The target is a type II toxin-antitoxin system RelE/ParE family toxin from Cyclobacteriaceae.

Target sequence: MGKPEIIWDVKARNSLKKQIDHIKKDSLQAAEKIRDDIFDILDDLPANPLKFPSDKFKTDNDGNSRAFEKHGLRIAYLVSESYIKILRVRHVKQEPQQY

Starting binder sequence: MKKLKKYSLNRRAFDIQSELDDQKLSKEEKKKQKKEAEKRLVEIFKEVAPEDVDKIKSMDFNEKILLMAKVFEDKPDELLFEALRLAYIIKRGQ

Backbone model:
Amino acid sequence: MGKPEIIWDVKARNSLKKQIDHIKKDSLQAAEKIRDDIFDILDDLPANPLKFPSDKFKTDNDGNSRAFEKHGLRIAYLVSESYIKILRVRHVKQEPQQY
Amino acid sequence: MKKLKKYSLNRRAFDIQSELDDQKLSKEEKKKQKKEAEKRLVEIFKEVAPEDVDKIKSMDFNEKILLMAKVFEDKPDELLFEALRLAYIIKRGQ
């Protein structure tokens, strides 16, 4: 009776790393807190995968593409039977685009 | 039941991948580390799950991760994280 596994689109993982590395240049402590806060949310997500709203930037969204914002980052994910896939990570100041 | 190892595994996997991405290795160095990691992963499986040694040699990355989550369920976390790191090194060297 497993909970869905979190998996990552490669571009999403790279984008999160890039954002964290940028913050680290100014403050290691801030970068670690932001990483920890995001992973705290992700670690709790399988227990309630639909708790965050549908992602308004996802074309033809059936309600399973969701997103949350934390520390100025928007994290979009897809809910499936056996996994939660992190689709996109962007800074909220970036021009939003449909995908 | 929620899997604390699985949630910790996701964060640890992110950290492992970040560390490996920061390494500036040539293609040849990556292939050398892949061969060494394959040998070490087999050694670990001979100890913890000898019946799965031949399977781990032929599995793709995602299959390896799923098998390791099962096989290392009752093992020290440090051993699982060593095996996980080896799996990522193997993937990088392909």

All structures here, and all judgments of whether a change strengthens, weakens or preserves binding, are computed rather than measured.

## Variant 1

How does Lys6Arg+Arg11Lys+Asp21Phe compare with the starting binder?

It is predicted to underperform, and its placement on the target becomes uncertain. In the starting binder's first helix, Arg11 forms a salt bridge with target Asp36 and rests against Phe39, while Asp21 pairs with target Arg13. Lysine keeps the charge at 11 but lacks arginine's flat, hydrogen-bonding tip, and phenylalanine cannot form a salt bridge. Either could matter; binder Lys6, in a loop, has no lasting contact to lose.

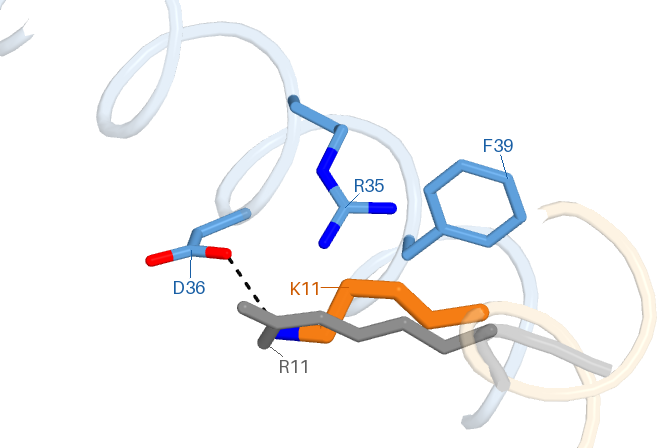
Arg11Lys near target Arg35, Asp36 and Phe39, with the old side chain gray, the new one orange and target residues blue. Throughout, dashed lines are the polar contacts of just the one model drawn; the text follows the consensus of the predictions, so the two can differ.

## Variant 2

Would Lys2Met+Tyr7Lys+Arg11Pro+Phe14Leu make a stronger or weaker binder?

Much weaker, by prediction, with no reliable placement. Binder Phe14 lies against target Arg13, Leu16, Lys17, Ile20 and Phe39, a largely nonpolar patch spanning two helices. Leucine probably covers less of it, and proline removes Arg11's salt bridge. The binder's loop residues 2 and 7 start without stable contacts.

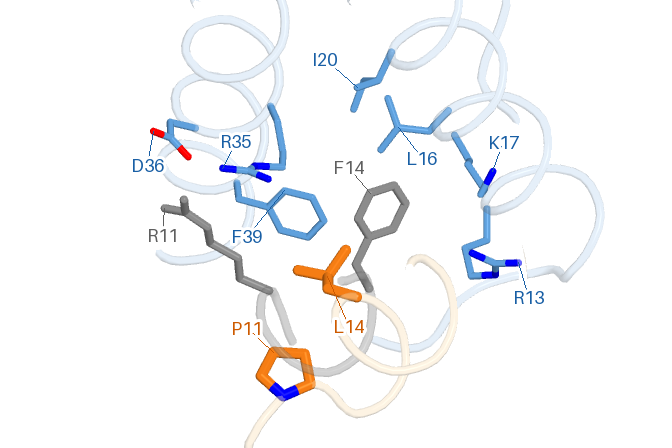
Phe14Leu+Arg11Pro overlaid on the earlier pose, near target Arg13, Leu16, Lys17, Ile20, Asp36 and Phe39.

## Variant 3

Does the binder bind better with Phe14Leu+Gln17Asn+Asp21Glu+Asp22Phe?

No, it is predicted to bind far worse, and no dependable complex emerges. Besides losing the ring at 14, the binder shortens Gln17, which touches target Arg13, and gives up the charge that pairs Asp22 with target Lys17. Glu21 stays acidic but reaches farther. Their individual effects cannot be separated.

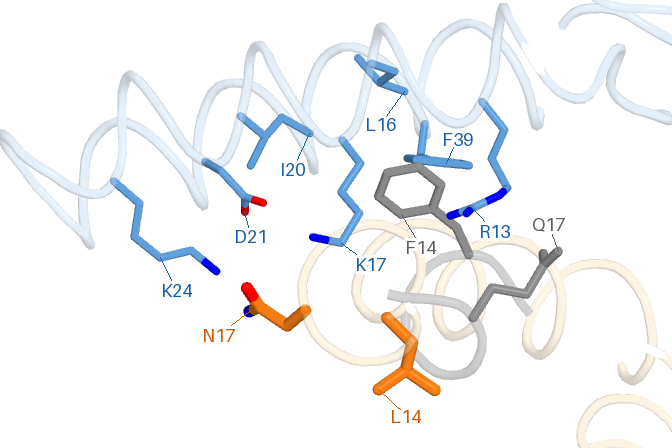
Phe14Leu+Gln17Asn overlaid on the earlier pose, near target Arg13, Leu16, Lys17, Ile20 and Phe39.

## Variant 4

Does Lys6Met+Tyr7Met+Asn10Ile+Phe14Glu favor or disfavor binding?

It strongly disfavors predicted binding, leaving the pose unresolved. Binder Asn10 touches target Ile6 and Phe39 and hydrogen-bonds to Trp8, which isoleucine's side chain cannot do. Glutamate at 14 would put a charge against target Leu16 and Phe39, plausibly the greater cost. The methionines replace loop residues that have no firm contacts.

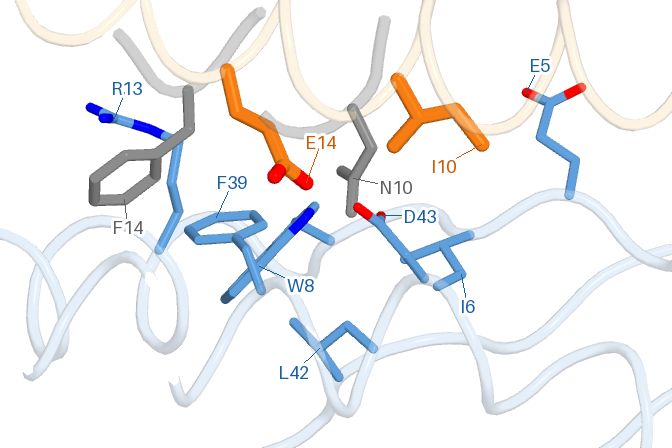
Phe14Glu+Asn10Ile overlaid on the earlier pose, near target Ile6, Trp8, Arg13 and Phe39.

## Variant 5

Is Arg11Glu+Asp15Ser+Gln17His+Ser18Gly a gain or a loss?

Seemingly a large loss, as modelled, with no trustworthy pose. Binder Glu11 would face target Asp36 with a like charge, and Ser15 gives up the salt bridge to target Arg35. His17 alters the side chain beside target Arg13, while glycine removes the one touching target Lys17 and may loosen the helix.

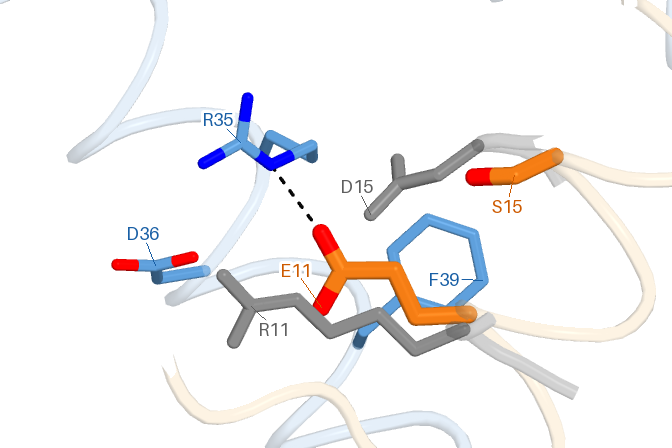
Arg11Glu+Asp15Ser near target Arg35, Asp36 and Phe39.

## Variant 6

How does Phe14Val+Asp21Phe fare against the running best, still the starting binder?

It is expected to underperform badly and cannot be placed with confidence. Valine is probably too short to span the patch that binder Phe14 covers, and its branched shape suits helices poorly. Binder Phe21 again removes the salt bridge with target Arg13.

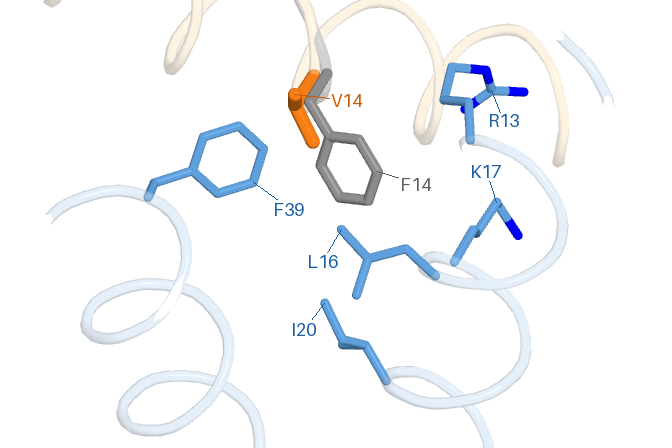
Phe14Val overlaid on the earlier pose, near target Arg13, Leu16, Lys17, Ile20 and Phe39.

## Variant 7

With Tyr7Trp+Asn10Thr+Gln17Asn, would the binder be stronger or weaker?

Weaker, according to the prediction. Binder Thr10 keeps the contacts with target Ile6 and Phe39 but loses the hydrogen bond to Trp8, which binder Phe14 now touches. Binder Asn17 still meets target Arg13, and Trp7 finds no lasting partner. The missing bond may contribute, though the contacts differ little overall.

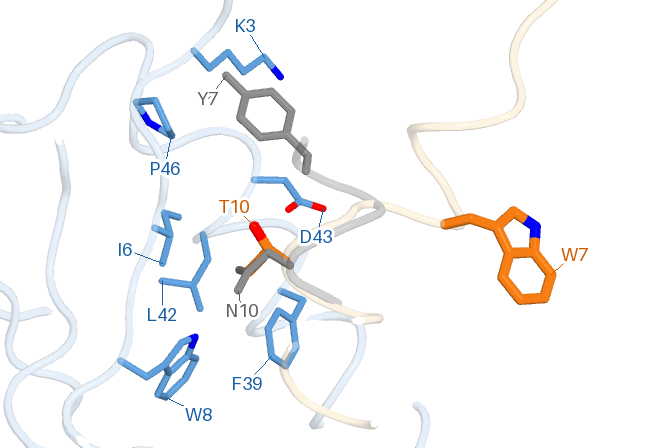
Asn10Thr+Tyr7Trp near target Ile6, Trp8, Phe39 and Asp43.

## Variant 8

Does Arg11Tyr+Gln17His+Ser18Val+Asp22Glu improve binding?

No, computed binding is far worse, and the pose is uncertain. Binder Tyr11 could lie against target Phe39 but cannot replace arginine's salt bridge with Asp36. The other changes reshape the binder's surface facing target Arg13 and Lys17, so the loss cannot be assigned to tyrosine alone.

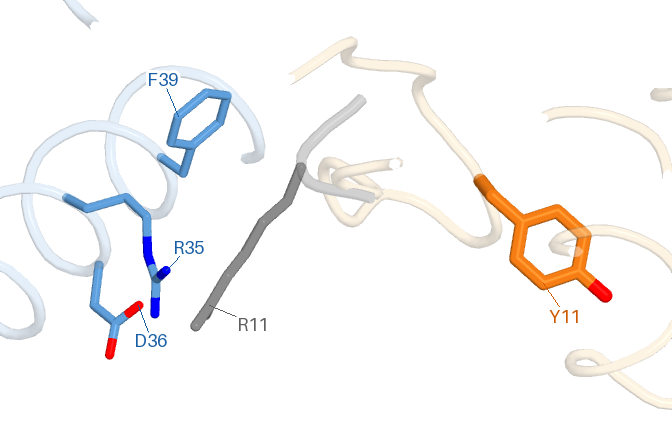
Arg11Tyr overlaid on the earlier pose, near target Arg35, Asp36 and Phe39.

## Variant 9

What does Ser8Thr+Asn10Pro+Phe14Trp do for binding?

It strongly favors binding in the prediction and becomes the running best, with all three changes carried forward. Binder Trp14 keeps phenylalanine's partners and adds target Trp8 and Arg35. In the binder's loop, Thr8 hydrogen-bonds to target Asp43, where serine had no stable contact. Pro10 still touches target Ile6 and Phe39 and, near the start of the helix, may stiffen it. It forms no hydrogen bond to target Trp8, so Asn10's bond appears dispensable.

The pose also shifts. Asn62, in the binder's fourth helix, now meets target Ile7 and hydrogen-bonds to the Trp8 backbone, and binder Asp21 touches target Lys17 while Ser18 leaves it. No single change can claim the gain.

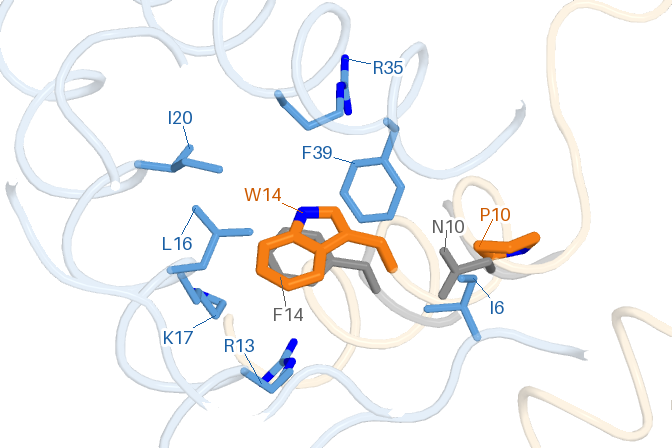
Phe14Trp+Asn10Pro near target Ile6, Arg13, Leu16, Lys17, Ile20, Arg35 and Phe39.

## Variant 10

Would you count Pro10Val+Asp21Glu+Asp22Met as a gain or a loss?

A large predicted loss, without a dependable pose. Valine is nonpolar enough for target Ile6 and Phe39 but lacks proline's backbone constraint. Binder Met22 forfeits the salt bridge to target Lys17, and the longer Glu21 may pair differently with target Arg13.

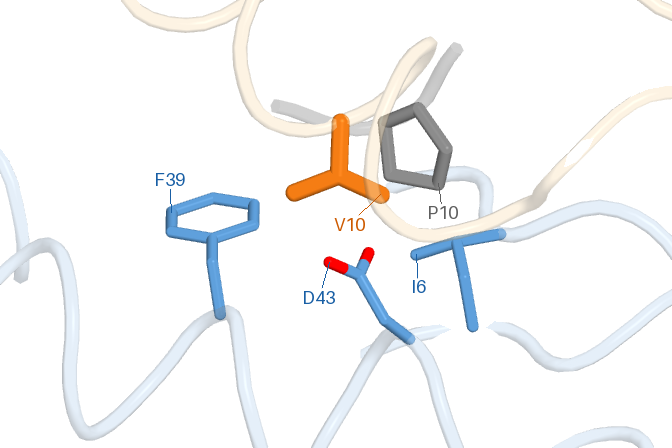
Pro10Val overlaid on the earlier pose, near target Ile6, Phe39 and Asp43.

## Variant 11

How does Asp22Tyr+Asn62Met+Ala69Lys measure up to the running best?

It probably falls far short, and the modelled placement is unreliable. Binder Tyr22 cannot form the salt bridge with target Lys17, nor can Met62 reproduce asparagine's hydrogen bond to the target Trp8 backbone. Binder Lys69 might attract target Glu5, but it needs far more room than the alanine sitting there.

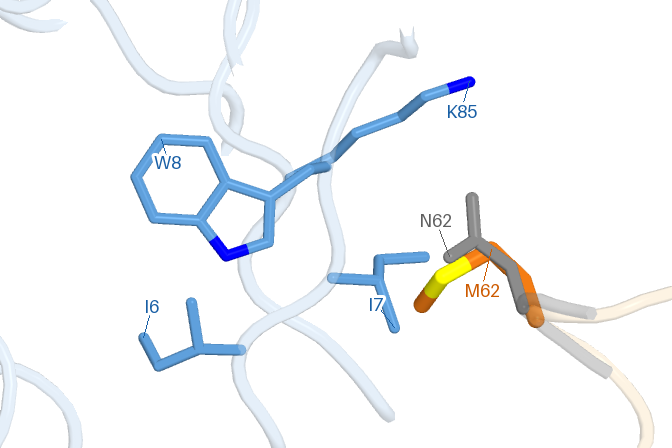
Asn62Met overlaid on the earlier pose, near target Ile6, Ile7, Trp8 and Lys85.

## Variant 12

If Trp14Tyr+Ile65Tyr were made, would binding be stronger or weaker?

Stronger, as computed, so both changes enter the running best. In the binder's fourth helix, Tyr65 settles against target Ile7, which isoleucine only grazes. Binder Tyr14 keeps target Arg13, Leu16, Arg35 and Phe39 but loses Trp8, Lys17 and Ile20, while binder Ser18 regains Lys17. Fuller contact with the target's strand may offset the smaller ring at 14, although neither change is tested alone.

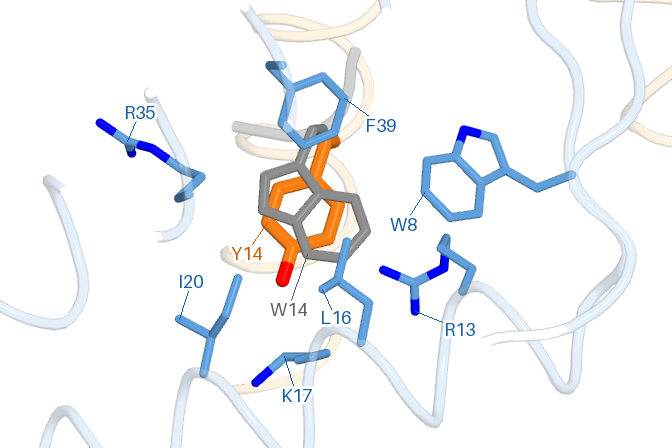
Trp14Tyr near target Trp8, Arg13, Leu16, Lys17, Ile20, Arg35 and Phe39.

## Variant 13

Is binding better with Gln17Tyr+Ser18Val+Ile56Val+Tyr65Ile?

No, it is predicted to be much worse. Back to isoleucine, binder position 65 hardly reaches target Ile7, consistent with the ring being useful there. Binder Tyr17 touches target Arg13 but loses glutamine's hydrogen bond to it. Binder Val18 still meets target Lys17, though Asp21 no longer lies against that lysine. Binder position 56 has no lasting contact either way.

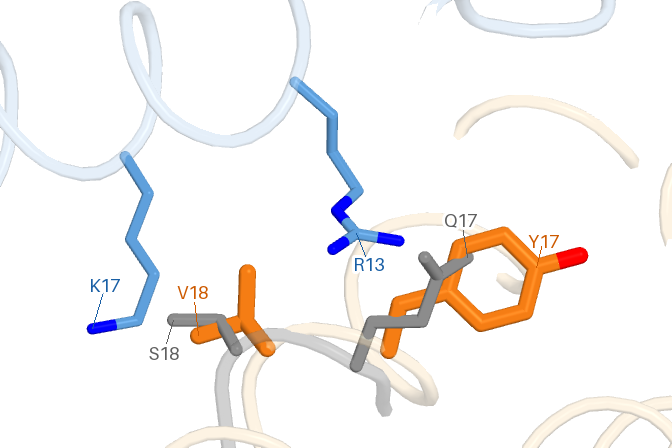
Gln17Tyr+Ser18Val near target Arg13 and Lys17.

## Variant 14

Does Tyr14Trp+Ser18Tyr+Asn62Met help or hinder binding?

It greatly hinders predicted binding. Binder Trp14 recovers its broad coverage, and Tyr18 touches target Lys17 and Ile20 and hydrogen-bonds to target Asp21. However, binder Met62 keeps only the contact with target Ile7, losing the bond to the Trp8 backbone, and binder Gln17 no longer rests against target Arg13. Both variants carrying Met62 fare badly, suggesting that the backbone bond matters.

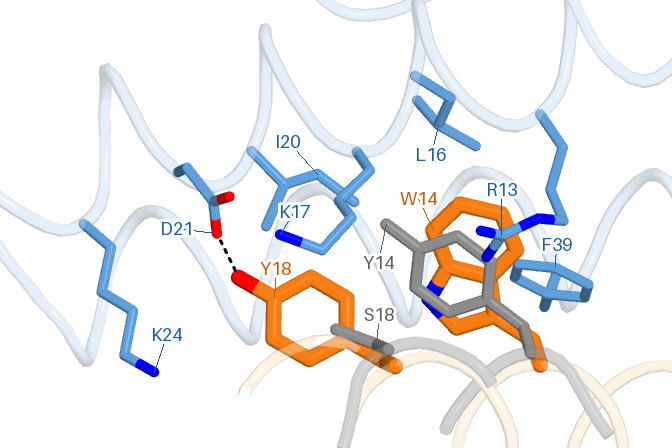
Tyr14Trp+Ser18Tyr near target Arg13, Leu16, Lys17, Ile20, Asp21 and Phe39.

## Variant 15

In your view, is Tyr14Trp+Ala69His+Tyr88Glu a gain or a loss?

Seemingly a large loss in computed binding. Binder Trp14 again spreads widely, His69 adds a hydrogen bond to target Glu5, and Glu88, in the fifth helix, turns tyrosine's hydrogen bond with target Arg13 into a salt bridge. That arginine also bonds to the backbone of binder Ala13 but now lies near binder Lys91, a like charge. Repulsion may contribute, yet these mostly favorable contacts do not explain so large a drop.

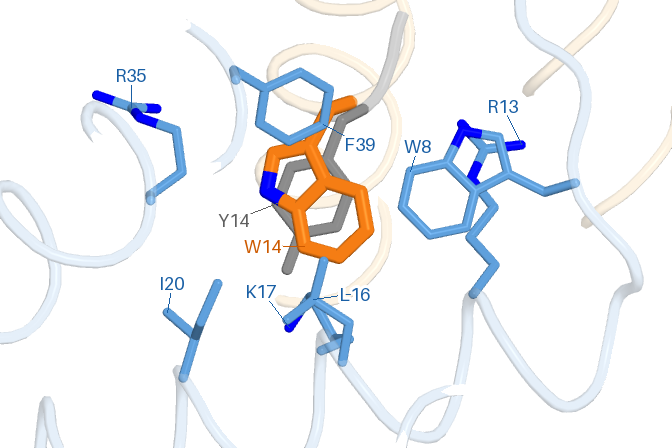
Tyr14Trp near target Trp8, Arg13, Leu16, Lys17, Ile20, Arg35 and Phe39.

## Variant 16

Where does Pro10Ala+Arg11Thr+Tyr14Asp+Asp15Glu stand against the running best?

Far below it, by prediction, with no convincing pose. In the running best, binder Arg11 forms salt bridges with target Asp36, Asp40 and Asp43, which threonine cannot replace. Binder Asp14 trades a ring for a charge beside target Leu16 and Phe39. Ala10 gives up proline's rigidity, while Glu15 retains the charge facing target Arg35.

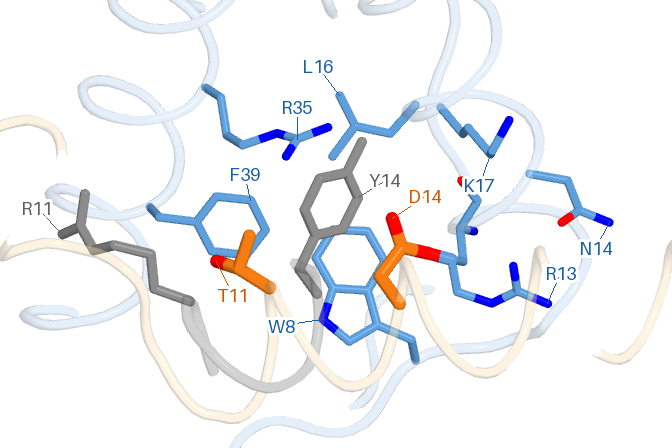
Tyr14Asp+Arg11Thr near target Arg13, Leu16, Arg35 and Phe39.

## Variant 17

Would Leu9Ile+Pro10Leu+Tyr14Ile+Leu66Ala strengthen or weaken the binder?

It is expected to weaken binding greatly, and the placement is doubtful. Binder Leu66 sits against target Glu5, Ile7 and Tyr83, a strand surface that alanine probably cannot cover. Binder Ile14 lacks a ring, and Leu10 puts a bulkier side chain beside target Ile6 and Phe39. Binder Leu9 only brushes target Glu5 to begin with.

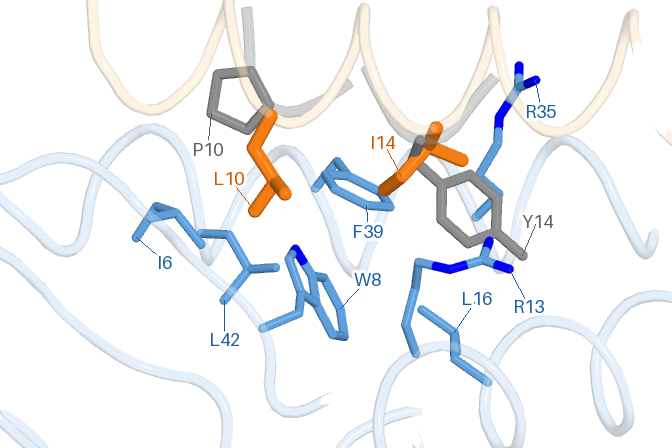
Tyr14Ile+Pro10Leu overlaid on the earlier pose, near target Ile6, Arg13, Leu16, Arg35 and Phe39.

## Variant 18

Does the binder bind better with Arg12Leu+Tyr14Trp+Gln17Tyr+Lys91Glu?

Yes, it is predicted to bind better, and all four changes are kept. Binder Glu91 forms a salt bridge with target Arg13, whereas lysine merely skims target Val10. Binder Trp14 regains target Trp8 and Lys17, and Tyr17 lies against target Arg13 and Lys17, trading glutamine's hydrogen bond for one to Asn14. Binder Asp21 gains a salt bridge with target Lys17 but also nears the like-charged target Asp21. Binder Leu12 makes no lasting contact. Trp14 and Tyr17 each appear in losing variants too, so their value probably depends on the accompanying changes.

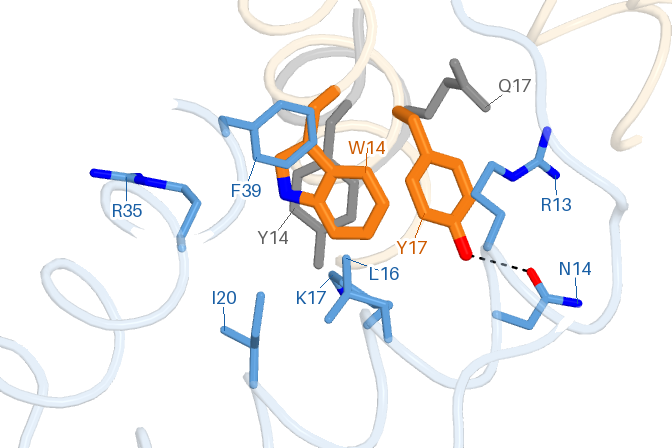
Tyr14Trp+Gln17Tyr near target Arg13, Asn14, Leu16, Lys17, Arg35 and Phe39.

## What this target wants

Variant 18 is the overall best, with a confidently modelled interface and far better predicted binding than the start. It carries Ser8Thr+Asn10Pro+Arg12Leu+Phe14Trp+Gln17Tyr+Ile65Tyr+Lys91Glu.

Final binder sequence: MKKLKKYTLPRLAWDIYSELDDQKLSKEEKKKQKKEAEKRLVEIFKEVAPEDVDKIKSMDFNEKYLLMAKVFEDKPDELLFEALRLAYIIERGQ

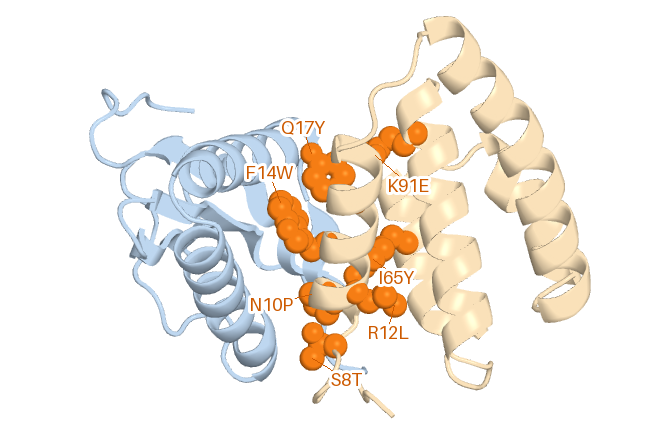
The final complex, with the target pale blue, the binder pale orange and side chains that differ from the start as orange spheres.

The predictions favor an aromatic ring, tryptophan or tyrosine, at binder position 14, covering target Arg13, Leu16, Arg35 and Phe39. Nearby, they favor binder Pro10 against target Ile6 and Phe39, Thr8 bonding to target Asp43, and Tyr17 along target Arg13 and Lys17. The preferred charges complement the target's: binder Arg11 faces Asp36, Asp40 and Asp43, binder Asp21 and Asp22 face Lys17, and binder Glu91 faces Arg13. Along the target's strands, the favored binder uses Asn62 to bond to the Trp8 backbone, Tyr65 and Leu66 to cover Ile7, and a small Ala69 beside Glu5.

The predictions disfavor aliphatic or acidic residues at binder position 14, replacing Arg11, removing the acids at 21 and 22, and methionine at 62. Because every variant combines changes, these preferences are inferences, and added contacts alone do not ensure better predicted binding.